Substitutions in an antibody Fv designed against chaperone modulatory protein CbpM

The target, CbpM from Betaproteobacteria (residues cited without a prefix): MSEHEIKTQFTLEELARLCAVEQEWVVHHVEEGLLIAAAGEPRFTVTTLVRARRIRQIERDYDAVPELAALVADLLEELDARRSHSR

The starting Fv (heavy chain H: and light chain L:, each numbered sequentially): VH: QVQLVQSGAEVKKPGASVKVSCRASGYNFTRFIYSWVRQAPGQGLEWMGWINPADGSTDYSQKLQGRVTMTTDTSTNTVYMELRTLQSDDTAVYYCARSPKTEDSSGAHGSLNVWGQGTTVTVSS VL: DVVMTQSPLSLPVTLGQPASISCRSSQSLVDSYGNNYLNWFQQGPGQSPRRLIYKASTRSSGVPDRFSGSGSGTDFTLKISRVEAEDVGVYYCMQSLQYPLTFGGGTKVEIK

Folding the sequences together gives this model.
Amino acid sequence: MSEHEIKTQFTLEELARLCAVEQEWVVHHVEEGLLIAAAGEPRFTVTTLVRARRIRQIERDYDAVPELAALVADLLEELDARRSHSR
Amino acid sequence: QVQLVQSGAEVKKPGASVKVSCRASGYNFTRFIYSWVRQAPGQGLEWMGWINPADGSTDYSQKLQGRVTMTTDTSTNTVYMELRTLQSDDTAVYYCARSPKTEDSSGAHGSLNVWGQGTTVTVSS
Amino acid sequence: DVVMTQSPLSLPVTLGQPASISCRSSQSLVDSYGNNYLNWFQQGPGQSPRRLIYKASTRSSGVPDRFSGSGSGTDFTLKISRVEAEDVGVYYCMQSLQYPLTFGGGTKVEIK
Repeated sequence: MSEHEIKTQFTLEELARLCAVEQEWVVHHVEEGLLIAAAGEPRFTVTTLVRARRIRQIERDYDAVPELAALVADLLEELDARRSHSR
Repeated sequence: QVQLVQSGAEVKKPGASVKVSCRASGYNFTRFIYSWVRQAPGQGLEWMGWINPADGSTDYSQKLQGRVTMTTDTSTNTVYMELRTLQSDDTAVYYCARSPKTEDSSGAHGSLNVWGQGTTVTVSS
Repeated sequence: DVVMTQSPLSLPVTLGQPASISCRSSQSLVDSYGNNYLNWFQQGPGQSPRRLIYKASTRSSGVPDRFSGSGSGTDFTLKISRVEAEDVGVYYCMQSLQYPLTFGGGTKVEIK
């Protein structure tokens, strides 16, 4: 892990590891449109990593179904954007 | 929960038009693209085209180009398909179906993972 | 357009026995990353289609594990390990590598 190599994209395996989930969890969330993936590796961006961790946390903390967790993540992303903009 | 609910059956005469609606619920409407697929009586499935509600872009099958128009209303999470100049061989069940978007827009990488209940359109004189 | 050919057209099966459906495409369905864009759908009597398998071998959520997909390139197979009464209907393969999306002609599965 070198400082010359700023990682901005992740494979499916890398994303799953960084979110502490099974690869099947990631695949399911992509198929339901809750996460966005490119057709080939590396499939995921830093923005998607942050979103995936947030969704996973909401699912675990509130026992939420994936669609509800993603809705909450959408709303939190909108609030973050407004706070940044209104400064 | 996640569902697509279509408008009711239609009976039309040759030369008329039909507009079928497909209302999405239980998920973020604009994160998917929507295809229309039809099935003539006793026949297989025929893809008609897709629409992306995020930007309104469409792609229609060459067979139907010029006769079909697809639109969306994001305020009601609804997709519309209008087929003009109807003929008897347009008699079919019309389905809407969604697919996930890919970030790579170079091909048809999504699969039709949720389908509406179908709308029967009968064209008879 | 990619032509999809299914066989058999009709498949009478005995409850509890295996069933196998073949699908062949007129061109390879594999992309440069090794993904096979072949999908399987089931349409029960009077119902809309339901996706069973995508990317040739991945089961959709909620699909029983008695359904499995295999194959690569141009030749694909759907297998049902032990047919149940609810498995009746017409099965379609579909390629989703390129537009227009194209379907096989269907295989009618029925209990004999």

All structures and binding changes described here were predicted by computer, and none was measured.

(1) The first variant combined H:E103S and L:Y33D. In CDR-H3, H:Glu103 had rested against target Ile36 and Ala38, while L:Tyr33 in CDR-L1 had covered Ala39 and Gly40. Predicted affinity was about the same, so the starting design remained the running best. The serine hydrogen-bonded to the backbone of Ala37 and Ala38, and the aspartate touched only Gly40. A gain and a loss may have cancelled.

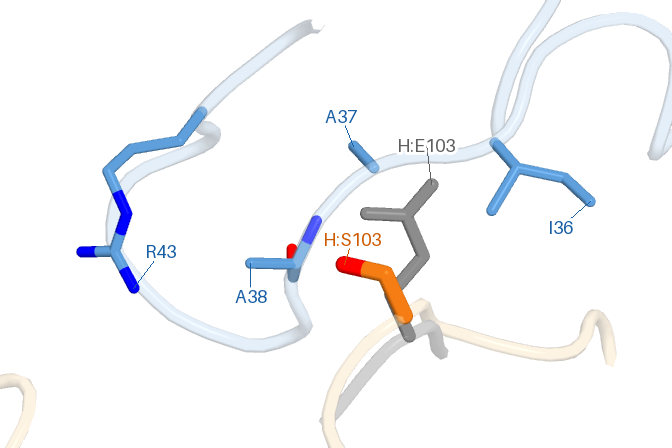
H:E103S beside Ile36, Ala37, Ala38 and Arg43, with the old side chain gray, the new one orange and target residues blue. The close-ups each come from a single predicted structure, whose polar contacts are dashed; some don't hold up in repeat predictions, and the text doesn't count them.

(2) H:F32M replaced a CDR-H1 ring lying against Glu32 and Gly33, and H:T102E a threonine that grazed Ala37. This variant was predicted to bind better and became the running best. The methionine kept the Glu32 contact, while the glutamate lay along Ala38 and Ala39 and formed a salt bridge with Arg43. That charge pairing plausibly helped, although neither substitution was tested alone.

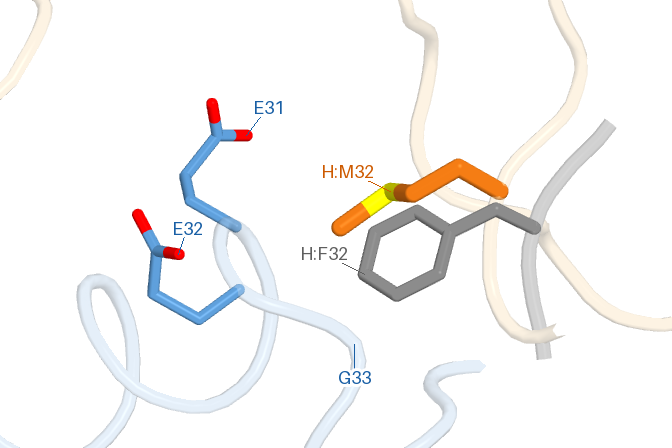
H:F32M with target residues Glu31, Glu32 and Gly33.

(3) H:E103I and H:S105D came next. The glutamate had touched Ile36 and Ala38 and made main-chain hydrogen bonds with Ala37 and Ala39; the serine had scarcely reached Ala39. Predicted affinity was lower, and neither was kept. The isoleucine contacted Ile36 through Ala38, but the aspartate found no lasting partner. The loss of salt bridges from H:Glu102 to Arg43 and H:Arg31 to Glu67 may have contributed.

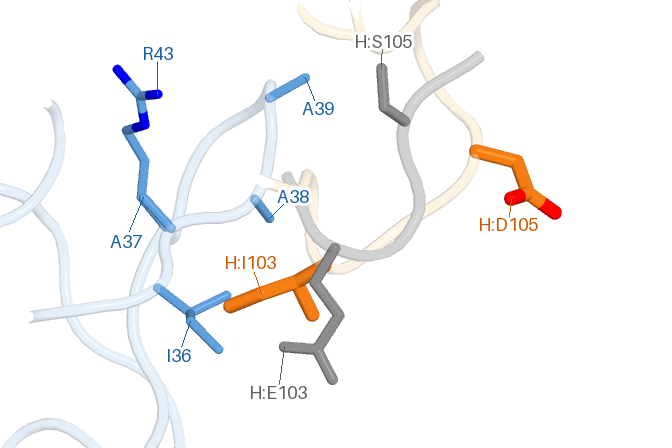
H:E103I and H:S105D near target Ile36 through Ala39 and Arg43.

(4) H:P100N removed a CDR-H3 proline that sat against Glu31. By the model, the variant was far less likely to bind, and it was discarded. It could not be placed reliably on the target. Proline restricts the backbone, so it may have held the loop in a suitable shape.

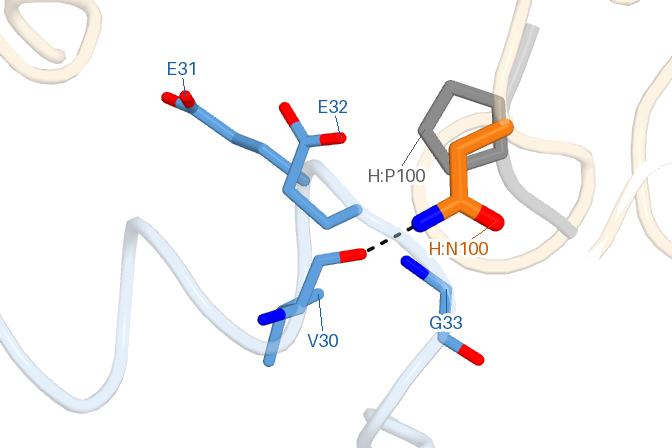
H:P100N with target Val30 through Gly33.

(5) H:D104Y changed a residue in marginal contact with Ala39, and L:Y33N removed the ring over Ala39 and Gly40. The pair was predicted to weaken binding and was dropped. The new tyrosine only brushed Ala38 and Ala39, the asparagine reached just Gly40, and H:Arg31 lost Leu34 and Glu67. The added ring apparently did not make up for these losses.

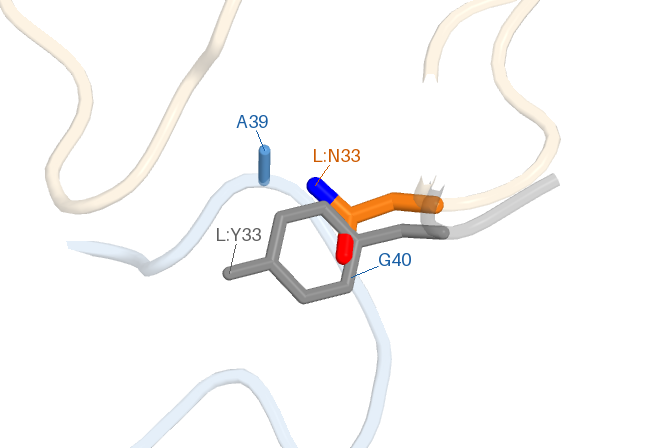
L:Y33N beside target Ala39 and Gly40.

(6) H:E103S, this time alone, shortened the side chain that lay against Ile36 and Ala38. It was predicted to strengthen binding and entered the running best. The serine kept the main-chain bond with Ala37, and neighboring H:Asp104 now touched Ala38 and bonded to the Ala39 backbone, although H:Glu102 lost its bridge to Arg43. A smaller, uncharged residue may have let the two loops fit together more easily.

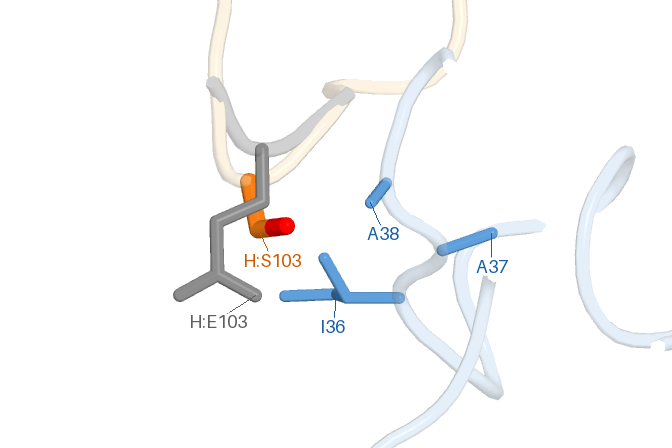
H:E103S with target Ile36, Ala37 and Ala38.

(7) H:K101P replaced a lysine that skimmed Ile36 and Ala37. The substitution was predicted to be harmful and was not kept. The proline made no persistent contact, and H:Arg31 lost its bridge to Glu67, though H:Glu102 regained Arg43. These mixed changes did not explain the result; proline may have strained the loop.

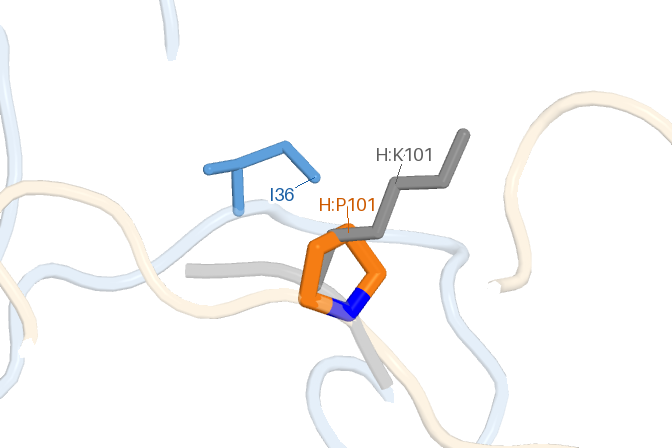
H:K101P near target Ile36.

(8) H:M32L altered the residue touching Glu32, and H:D104G removed an aspartate that contacted Ala38 and Ala39 and bonded to the latter's backbone. Predicted affinity was higher, making this the running best. The leucine still met Glu32, while the glycine hardly reached Ala39. Elsewhere, H:Tyr27 gained Leu68 and H:Asn28 hydrogen-bonded to Glu32, whereas H:Arg31 lost Glu67 and L:Tyr54 lost Glu31. Better seating of CDR-H1 was a possible cause, but the substitutions' effects could not be separated.

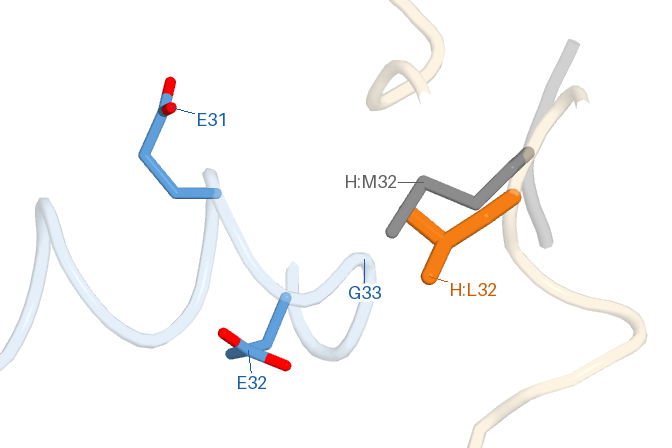
H:M32L beside target Glu31, Glu32 and Gly33.

(9) H:E102T was paired with H:S103R. In the running best, the glutamate lay along Ala38 and Ala39 and again bridged to Arg43, and the serine made main-chain bonds with Ala37 and Ala39. The variant was predicted to bind much worse and was set aside. The arginine reached Ala38, Thr45 and the Arg43 backbone, but the salt bridge and several CDR-H1 contacts disappeared. Removing negative charge and adding positive charge near Arg43 was probably unfavorable.

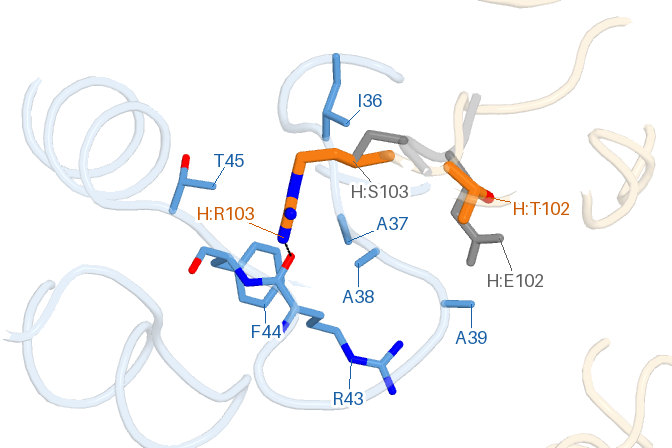
H:S103R and H:E102T with target Ile36 through Ala39 and Arg43 through Thr45.

(10) H:R31W and H:E102V replaced the salt-bridge partners of Asp74 and Arg43, respectively. H:Arg31, though near the like-charged Arg51, had also touched Gly33 and Leu34 and bonded to the Gly33 backbone. Predicted affinity was far lower, and the running best stood. The Fv shifted, with the tryptophan against Gly33, Leu34, Ala70 and Leu71 and the valine against Ala39. Hydrophobic contact seemed a poor replacement for the charge pairs.

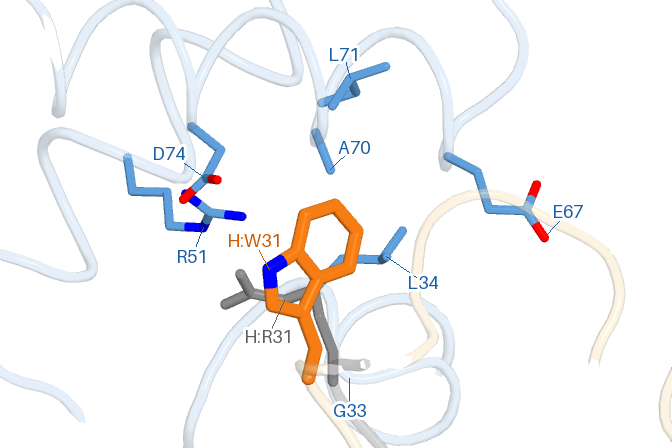
H:R31W among target Gly33, Leu34, Arg51, Ala70, Leu71 and Asp74.

(11) H:L32M and H:S103E restored earlier residues at the Glu32 contact and at the main-chain pairing with Ala37 and Ala39. Together they were predicted to weaken binding, and both were dropped. Those contacts survived and the glutamate added Ile36, but H:Tyr27 lost Leu68 and H:Asn28 lost its bonds to Glu32, again suggesting that CDR-H1 seating mattered.

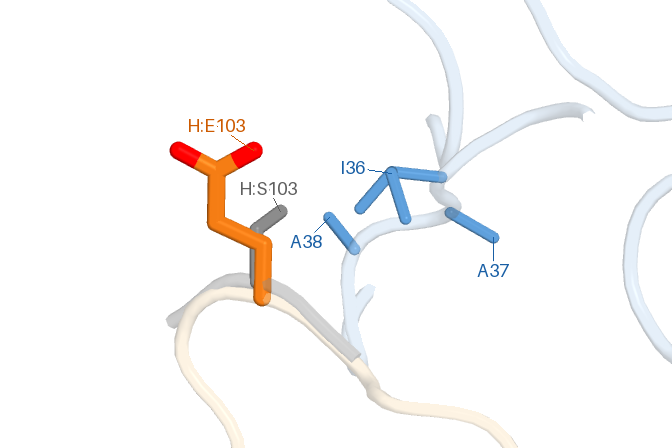
H:S103E beside target Ile36, Ala37 and Ala38.

(12) L:T58N changed a CDR-L2 residue with no stable target contact. It was predicted to be harmless but brought no gain, and was not carried forward. The asparagine did not engage the target either, which probably explained the neutral result.

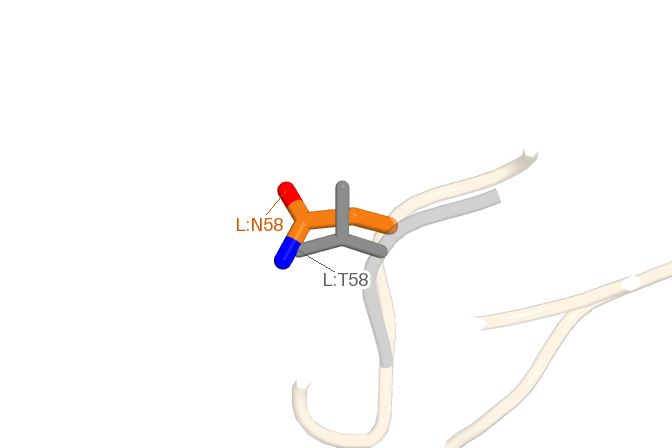
L:T58N, with no target residue close enough to be drawn.

(13) H:R31D reversed the charge facing Asp74, and H:S103V put a branched residue at the pairing with Ala37 and Ala39. The model rated this variant much less likely to bind, and it was rejected. No dependable arrangement of the complex emerged, so repulsion between the aspartate and Asp74 could only be suspected.

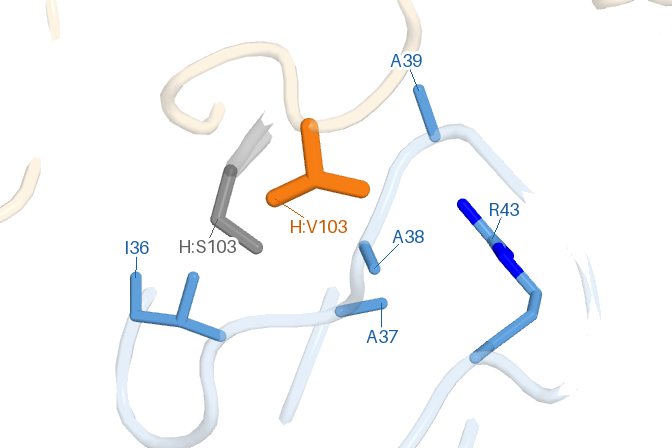
H:S103V, laid onto the earlier design's pose, with target Ile36 through Ala39 and Arg43.

(14) H:G104Y enlarged a residue that grazed Ala39, and L:K55D replaced a CDR-L2 lysine close to the like-charged Arg43. The combination was predicted to be very harmful and was discarded. Neither new residue held a contact, so no salt bridge to Arg43 formed at L:55. The Fv moved, and H:Tyr27, H:Asn28 and H:Arg31 each lost an interaction. The tyrosine's bulk may have contributed to the shift.

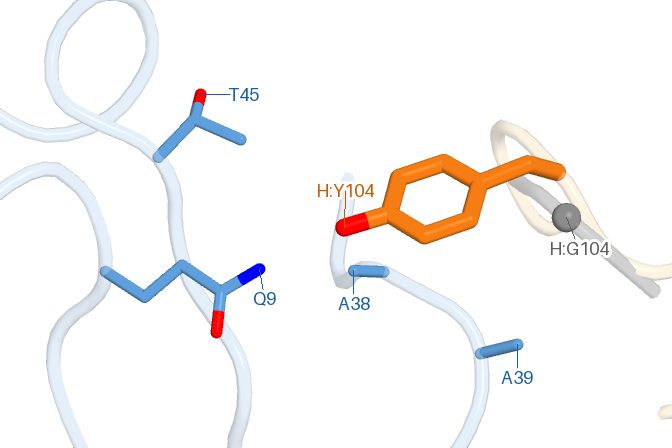
H:G104Y with target Gln9, Ala38, Ala39 and Thr45.

(15) H:E102A truncated the partner of Arg43, and L:N35W replaced a CDR-L1 asparagine bonded to the Ala39 backbone. Predicted affinity fell sharply, and neither was retained. In an altered pose, the tryptophan met Leu12 and Val27, the alanine only brushed Ala37, and CDR-H1 rearranged its contacts. Losing these polar attachments to the target loop probably let the Fv slide.

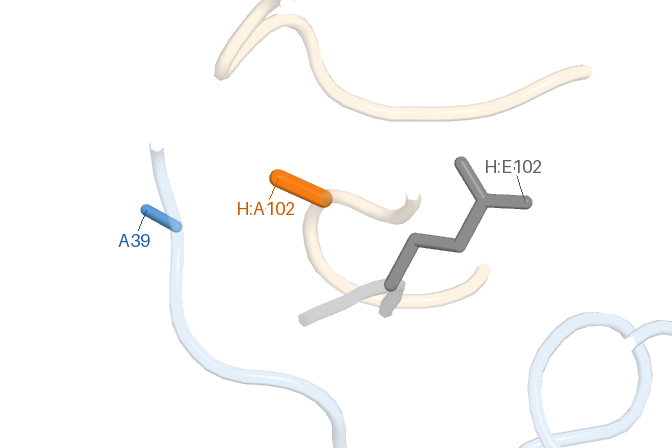
H:E102A near target Ala39, with the old binder laid onto the new pose.

(16) H:R31N and H:P100T replaced the arginine bridging to Asp74 and the proline against Glu31. They were predicted to weaken binding greatly and were dropped. The asparagine kept the Gly33 backbone bond and the threonine still touched Glu31, but the Asp74 and Leu34 contacts vanished, along with others from CDR-H1. Lost charge, lost loop rigidity or both could have been responsible.

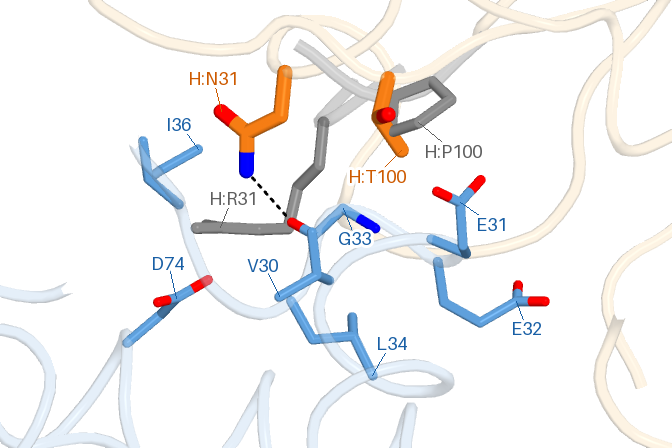
H:R31N and H:P100T with target Val30 through Leu34, Ile36 and Asp74.

(17) H:E102T and H:G104D returned the Arg43 partner and the glycine near Ala39 to their starting residues. The variant was predicted to bind worse, leaving the running best unchanged. The aspartate bonded to the Ala39 backbone, but H:Ser103 lost its own bond there, and the threonine merely skimmed Ile36 and Ala37. An acid at H:104 apparently could not stand in for one at H:102.

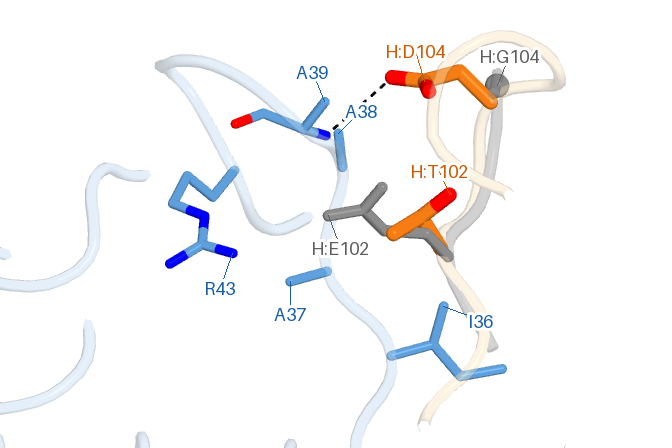
H:E102T and H:G104D beside target Ile36 through Ala39 and Arg43.

(18) H:R31H and H:S103V changed the partner of Asp74 and the serine paired with Ala37 and Ala39. Predicted affinity was much lower, and the variant was not kept. The valine preserved the main-chain bonds and the histidine held Gly33, but Asp74, Leu34 and several other CDR-H1 contacts were lost. The shorter, mostly neutral histidine was the likelier cause, though it was not tested alone.

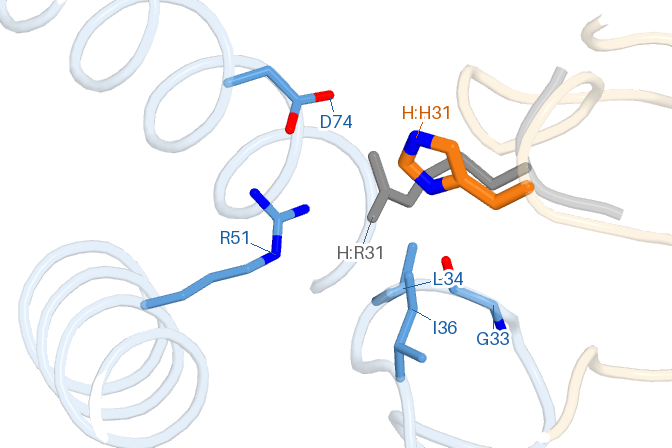
H:R31H with target Gly33, Leu34, Ile36, Arg51 and Asp74.

The best design overall was variant 8, which differed from the start by H:F32L, H:T102E, H:E103S and H:D104G. It was predicted to bind far better than the starting Fv, and its interface was modelled with confidence.

Its sequence: VH: QVQLVQSGAEVKKPGASVKVSCRASGYNFTRLIYSWVRQAPGQGLEWMGWINPADGSTDYSQKLQGRVTMTTDTSTNTVYMELRTLQSDDTAVYYCARSPKESGSSGAHGSLNVWGQGTTVTVSS VL: DVVMTQSPLSLPVTLGQPASISCRSSQSLVDSYGNNYLNWFQQGPGQSPRRLIYKASTRSSGVPDRFSGSGSGTDFTLKISRVEAEDVGVYYCMQSLQYPLTFGGGTKVEIK

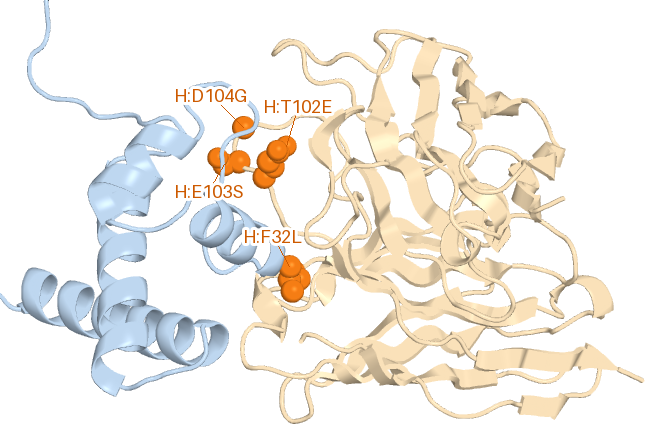
The final complex, with the target pale blue, the binder pale orange and side chains that differ from the start as orange spheres.

The predictions favored a binder that matched the target's charges. H:Arg31 paired with Asp74 and H:Glu102 with Arg43, and every variant replacing either had lower predicted affinity, although each carried a second substitution. The acidic helix residues Glu31 and Glu32 were met by L:Arg51 and H:Arg98, with hydrogen bonds from H:Asn113 and H:Asn28, while the ring of H:Tyr27 covered Glu67, Leu68 and Leu71. These latter positions were never varied, so their importance was inferred from contacts alone.

Along the target loop from Ile36 to Gly40, the predictions favored backbone hydrogen bonding, supplied by H:Ser103 and L:Asn35, with L:Tyr33 lying over Ala39 and Gly40. Single substitutions supported a rigid proline at H:100 and a small serine over glutamate at H:103, whereas leucine at H:32 and glycine at H:104 were supported only in combination. The changes to avoid, by the model, were removing the charge at H:31 or H:102, losing the proline at H:100 and adding one at H:101. No variant that introduced a large aromatic residue was predicted to bind better, even when the ring found new hydrophobic contacts.